The target is small ribosomal subunit protein bS6 from Acidobacteriota.

Target sequence: MRLYDIVALVTPDLNDEDAQKVASEYRKILSDGGAEIVKDETWGRRRLAFPILRKREAYYHYFQVSAEPAAIAETERRMKLSDQVLRHLAVRADLELKRAAKSAVRQREKAAKRPPRPPAPMAPTVPPPSAEASAPAEKGEPS

Starting binder sequence: SDDEEEEERMLRIAERFIRQVKTPEDAERLREMLREFRRARRKGGPSGVKEALANAISYVIALNN

Folding the sequences together gives this model.
Amino acid sequence: MRLYDIVALVTPDLNDEDAQKVASEYRKILSDGGAEIVKDETWGRRRLAFPILRKREAYYHYFQVSAEPAAIAETERRMKLSDQVLRHLAVRADLELKRAAKSAVRQREKAAKRPPRPPAPMAPTVPPPSAEASAPAEKGEPS
Amino acid sequence: SDDEEEEERMLRIAERFIRQVKTPEDAERLREMLREFRRARRKGGPSGVKEALANAISYVIALNN
């Protein structure tokens, strides 16, 4: 089983109660497929970054589940057929932990035989051709 | 605090979704949004952070459909 984040965008044409019923339907589909529901949250009705199917808002619903890939695929298939789900996306939530472990191993290997991984440079000395609406971005990310 | 923990969790969720973006320009725009969010949080401005994260996630979702 693998950990997944799923966000579903439910049509704003529904009221809050009916939007929650749609979310509950997909929770049941996940559970019936053998998924363990880790998180099940509404993020509420919010504006979209772009219009989707001519809607400018949607109910955002978030699941985090431990599931077999087949259960995720079936849930997404059902969402794709629904007139009430504008869009959805599922992503692996455990890959960042695996990537962090892989990066640590790779960093040890580099220390043993290769130069360090390149650090993000500070802002480029030659600005991009785009407008300078803000100061040139610093590429380093504190985290 | 519960709000700060939720905001950090949503940030991590958004980062996972941003990794699905195929267009380098869109991915960089979204990462810039997250850097702005992190700066705003450090300066004690959490208002609208959840809205900004939801906006970024919907952008990723629209691009990957």

All structures and binding effects described here come from computation, and none has been measured.

The first step puts glutamate in place of the binder's Arg16 and isoleucine in place of Ala54. Our model estimates that the pair diminishes binding, and it finds no reliable pose. Arg16, in helix 1, forms salt bridges with target Asp5 and Glu96, which glutamate would probably repel. Ala54, in helix 3, lies against target Tyr60, where a branched side chain may not fit. Either change could be responsible.

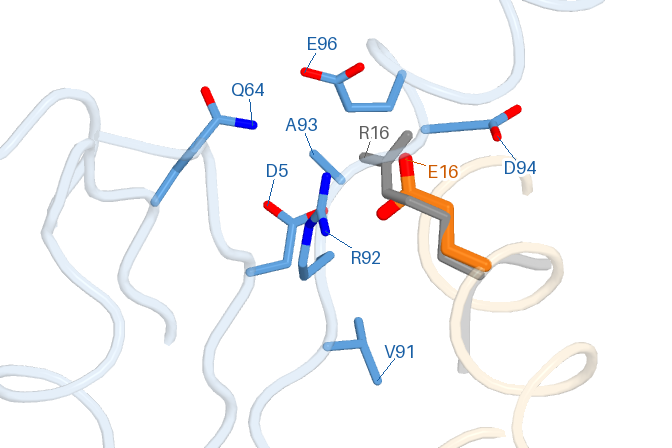
Glutamate (orange) in place of Arg16 (gray), with target residues in blue, including Asp5, Ala93 and Glu96. These views use one predicted model apiece and draw its polar contacts as dashes; the text follows the consensus of the predictions, so the two can differ.

Next come proline in place of Arg19 and glutamine in place of Glu51. The predicted annotation is strongly affinity-reducing, with the binder's placement uncertain. Removing Arg19 takes a like charge away from target Arg99, but proline tends to disrupt helices. Neutral glutamine cannot keep Glu51's salt bridge with target Arg46.

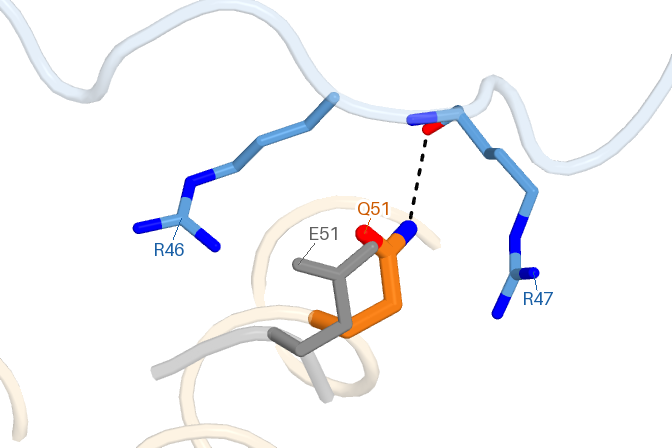
Glutamine in place of Glu51, beside target Arg46 and Arg47.

With aspartate in place of Glu51 and glutamate in place of Ile61, predicted affinity stands far below that of the running best, still the starting design. No dependable complex emerges. Aspartate keeps the charge but has less reach toward target Arg46. Ile61 rests on target Leu9, Arg87 and Leu89, and burying a carboxylate among those leucines is plausibly the larger cost.

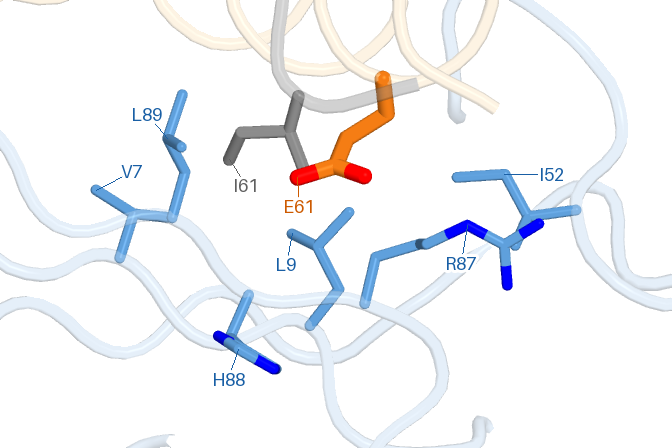
Glutamate in place of Ile61, laid onto the earlier pose near target Leu9, Arg87 and Leu89.

The following step puts leucine in place of Phe17 and lysine in place of Arg38. The model estimates weaker binding and cannot place the binder with confidence. Phe17 covers target Asp5, Val7, Leu89 and Val91, whereas Arg38, in helix 2, has no lasting target contact. Leucine may fill this largely nonpolar patch less well, though it is not tested alone.

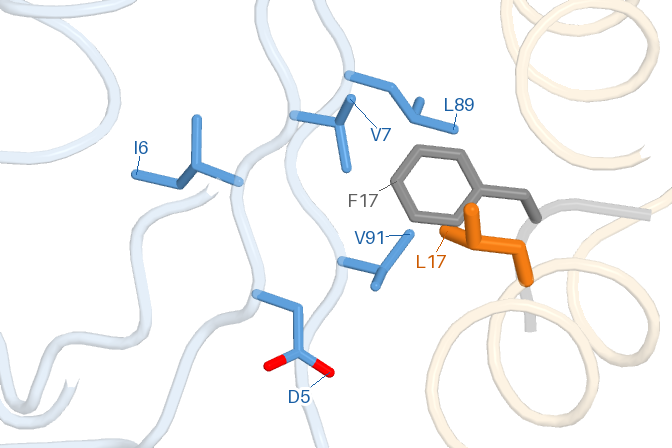
Leucine in place of Phe17, near target Val7, Leu89 and Val91.

Methionine in place of Phe17, with glutamine in place of Asn65, is annotated as affinity-enhancing in the prediction, and both changes carry forward. Met17 keeps the packing on target Val7, Leu89 and Val91 but leaves Asp5; its flexible, unbranched chain may suit this surface. Asn65 only grazes target Arg87, while the longer Gln65 lies against it and hydrogen-bonds to the His88 backbone. Elsewhere, binder Glu51 gains a hydrogen bond to the backbone of target Arg47, and binder Arg16 loses target Glu96. The credit cannot be divided.

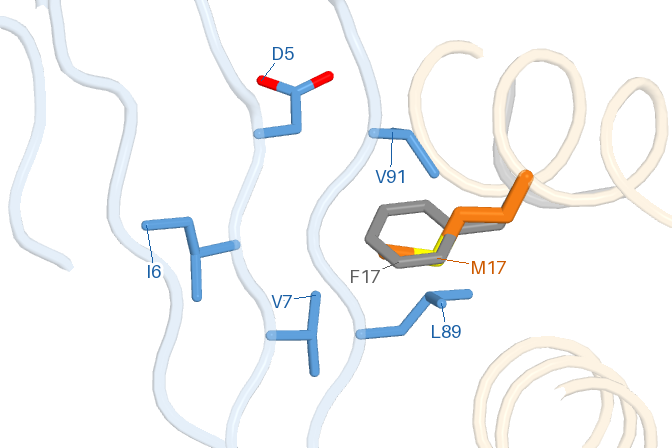
Methionine in place of Phe17, near target Asp5, Val7, Leu89 and Val91.

Proline in place of Arg19 and glutamine in place of Glu51 now return on this new background. Predicted affinity stands below that of the running best. Here Arg19 forms a salt bridge with target Glu96, which proline gives up for a glancing contact with Arg99. Gln51 keeps the hydrogen bond to the target's Arg47 backbone but loses both packing and charge pairing with Arg46. Binder Tyr59 also leaves target Ala49. The lost salt bridges and a strained helix are all plausible causes.

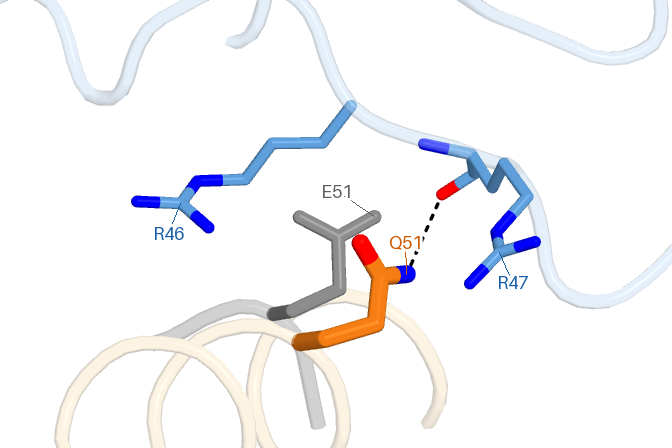
Glutamine in place of Glu51 near target Arg46 and Arg47, with the old binder laid onto the new pose.

The next step puts valine in place of Ile13 and arginine in place of Met17. Our model estimates that binding falls sharply, with no trustworthy pose. Ile13 sits against target Asp5, Trp43 and Tyr62, and valine is only a small trim. Arginine brings a charge to the nonpolar patch of target Val7, Leu89 and Val91, making it the likelier cause.

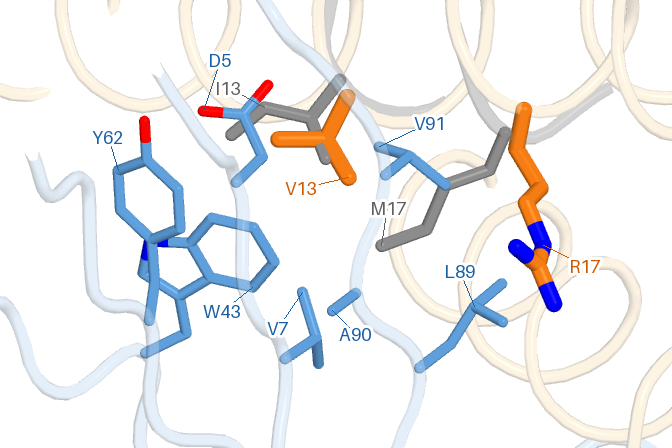
Valine in place of Ile13 and arginine in place of Met17, laid onto the earlier pose near target Val7, Trp43, Tyr62 and Leu89.

For methionine in place of Arg16 and glutamine in place of Ile61, the computed annotation is strongly affinity-reducing, and the binding arrangement is unresolved. Methionine cannot form Arg16's salt bridge with target Asp5. Ile61 now packs against target Val7, Leu9, Arg87, His88 and Leu89, a site that probably suits a polar amide poorly.

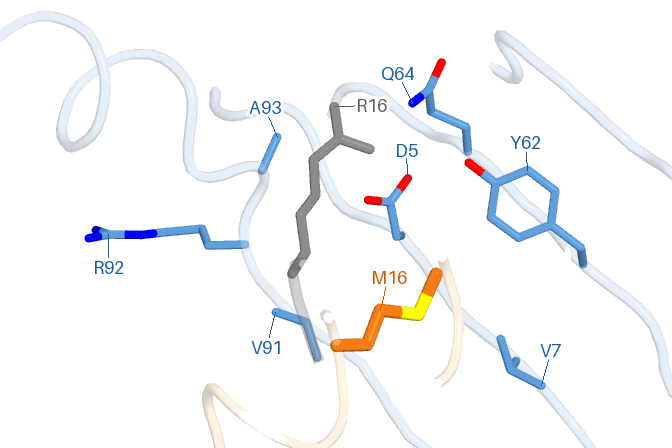
Methionine in place of Arg16, near target Asp5, Val91 and Ala93.

After valine in place of Arg16, with nothing else changed, predicted affinity stands below that of the running best. The binder shifts, and Val16 touches target Val91 and Glu96 instead of pairing with Asp5 and resting on Ala93. The new packing apparently does not repay the lost salt bridge, a reading consistent with the glutamate and methionine variants.

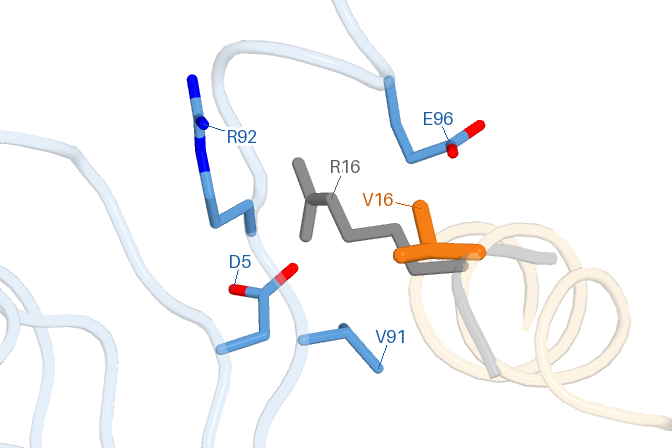
Valine in place of Arg16 near target Asp5, Val91 and Glu96, with the old binder laid onto the new pose.

Valine in place of Ile13 is then tried alone. The model estimates that it boosts binding, and it joins the running best. Val13 touches the same target residues, Asp5, Trp43 and Tyr62, while binder Glu51 loses its hydrogen bond to the target's Arg47 backbone, so the contacts do not explain the gain. The result does point to Arg17 as the liability in the earlier pairing.

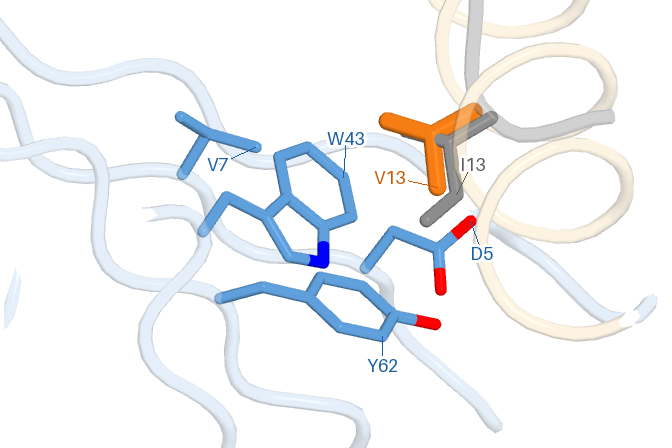
Valine in place of Ile13, near target Asp5, Trp43 and Tyr62.

Arginine in place of Glu5 and phenylalanine in place of Met33 receive a predicted annotation of affinity-enhancing, and both are kept. Binder position 5 has no persistent target contact before or after. Met33, in helix 2, has none either, but as the pose shifts, Phe33 settles against Pro124, Thr125 and Val126 in the target's proline-rich tail. An aromatic ring is a natural partner for proline and valine and may account for the gain, although Arg5 could also contribute.

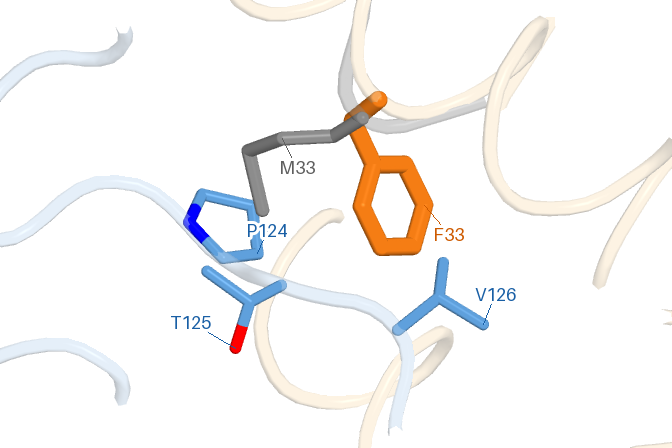
Phenylalanine in place of Met33 near target Pro124, Thr125 and Val126, with the old binder laid onto the new pose.

With methionine in place of Glu6 and alanine in place of Ser58, predicted affinity stands below that of the running best. Met6 still touches target Trp43 and removes a like charge near Glu41, which should be harmless or helpful. Ser58, however, hydrogen-bonds to target Tyr60 and the Ala49 backbone and packs against Leu48; alanine retains only packing on Tyr60. The binder moves, and helix 3 also loses contacts with target Leu9, Arg46 and Ala49. The missing hydroxyl is the more likely cause.

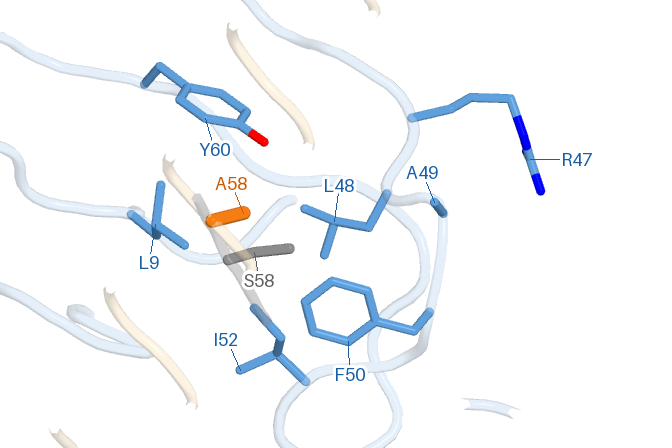
Alanine in place of Ser58, near target Leu48, Ala49 and Tyr60.

The next step puts glutamate in place of Arg9 and phenylalanine in place of Leu34. Our model estimates that together they weaken binding. Arg9 pairs with target Glu41, whereas Glu9 pairs with Lys39, touches Tyr62 and sits unfavorably close to Glu41. Neither residue at binder position 34 holds a target contact. In the shifted pose, binder Arg5 takes up a salt bridge with target Glu41 and Gln65 regains its bond to the target's His88 backbone, but Ile57 leaves target Val7.

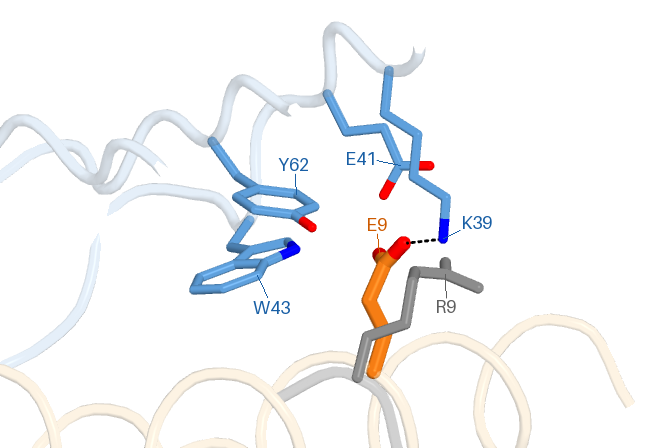
Glutamate in place of Arg9, near target Lys39, Glu41 and Tyr62.

On its own, glutamate in place of Arg9 is annotated as strongly affinity-reducing in the prediction. The pose again moves. Glu9 pairs with target Lys39 and hydrogen-bonds to Tyr62, yet turning attraction to Glu41 into repulsion seems to outweigh both. By comparison, Phe34 appears to soften the loss in the previous step, without any direct contact to explain it.

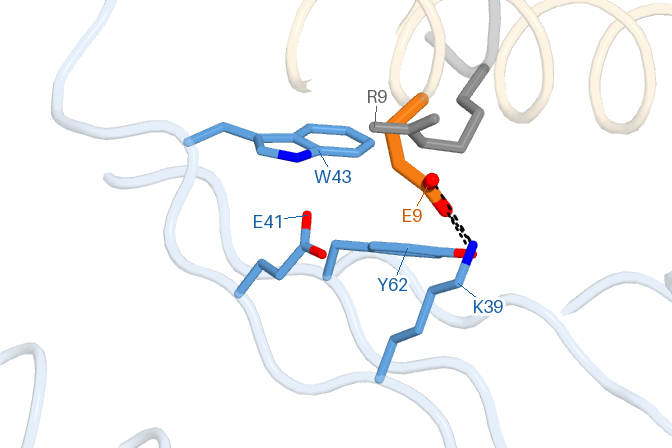
Glutamate in place of Arg9 as a single change, near target Lys39, Glu41, Trp43 and Tyr62.

After tyrosine in place of Ala52 and aspartate in place of Ala54, predicted affinity stands far below that of the running best. Ala52 brushes target Thr125 and Pro127, while Tyr52 finds no stable partner. Asp54 gains a salt bridge with target Arg46 and keeps its backbone hydrogen bond to Tyr60, but no longer packs on that ring. The binder shifts, breaking the links from its Glu51, Ile57 and Ser58 to target Arg46, Val7 and Tyr60 respectively, though Arg9 and Ile57 find new packing. As with isoleucine, position 54 may have little room for anything beyond alanine.

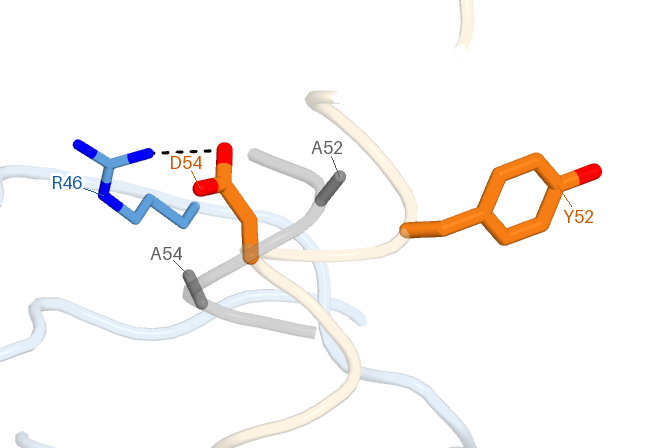
Aspartate in place of Ala54 and tyrosine in place of Ala52, with target Arg46 shown and the old binder laid onto the new pose.

A further step puts aspartate in place of Glu6 and isoleucine in place of Lys43. The model estimates that they greatly diminish binding. The shorter Asp6 loses the packing on target Trp43 but stays near the like charge of Glu41, and the pose changes. Binder position 43 has no steady contact in either form. These modest differences do not fully explain so large a drop.

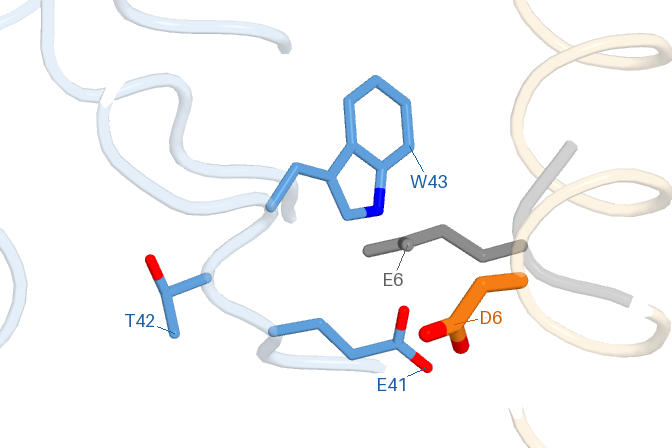
Aspartate in place of Glu6, near target Glu41 and Trp43.

The best design overall carries Arg5, Val13, Met17, Phe33 and Gln65. It is predicted to bind far better than the start, and its modelled interface is confident.

Final binder sequence: SDDEREEERMLRVAERMIRQVKTPEDAERLREFLREFRRARRKGGPSGVKEALANAISYVIALNQ

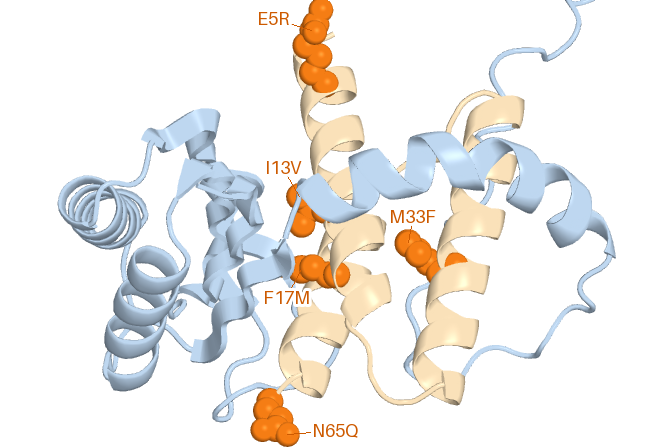
The whole final complex, with the target in pale blue, the binder in pale orange and the side chains that differ from the start as orange spheres.

The predictions favor a nonpolar core built from binder helices 1 and 3. Met10, Val13 and Ile57 cover target Trp43, while Met17 and Ile61 cover the strand surface around target Val7 and Leu89. Fit seems to matter as well as hydrophobicity: valine outperforms isoleucine at 13, and the methionine variant at 17 fares better than the leucine one. Around this core, the predictions favor arginine at 9 for target Glu41, arginine at 16 for Asp5 and Glu96, and glutamate at 51 for Arg46. Near target Tyr60, they favor a small alanine at 54 and serine's hydroxyl at 58. Phenylalanine at 33 adds contact with the target's tail, though such a tail is probably mobile.

The predictions argue against charged or polar side chains at binder positions 17 and 61, loss of the positive charge at 9 or 16, proline at 19, and larger residues at 52 and 54. Only the preferences at 9, 13 and 16 rest on single changes; the others are inferred from pairs and are less certain.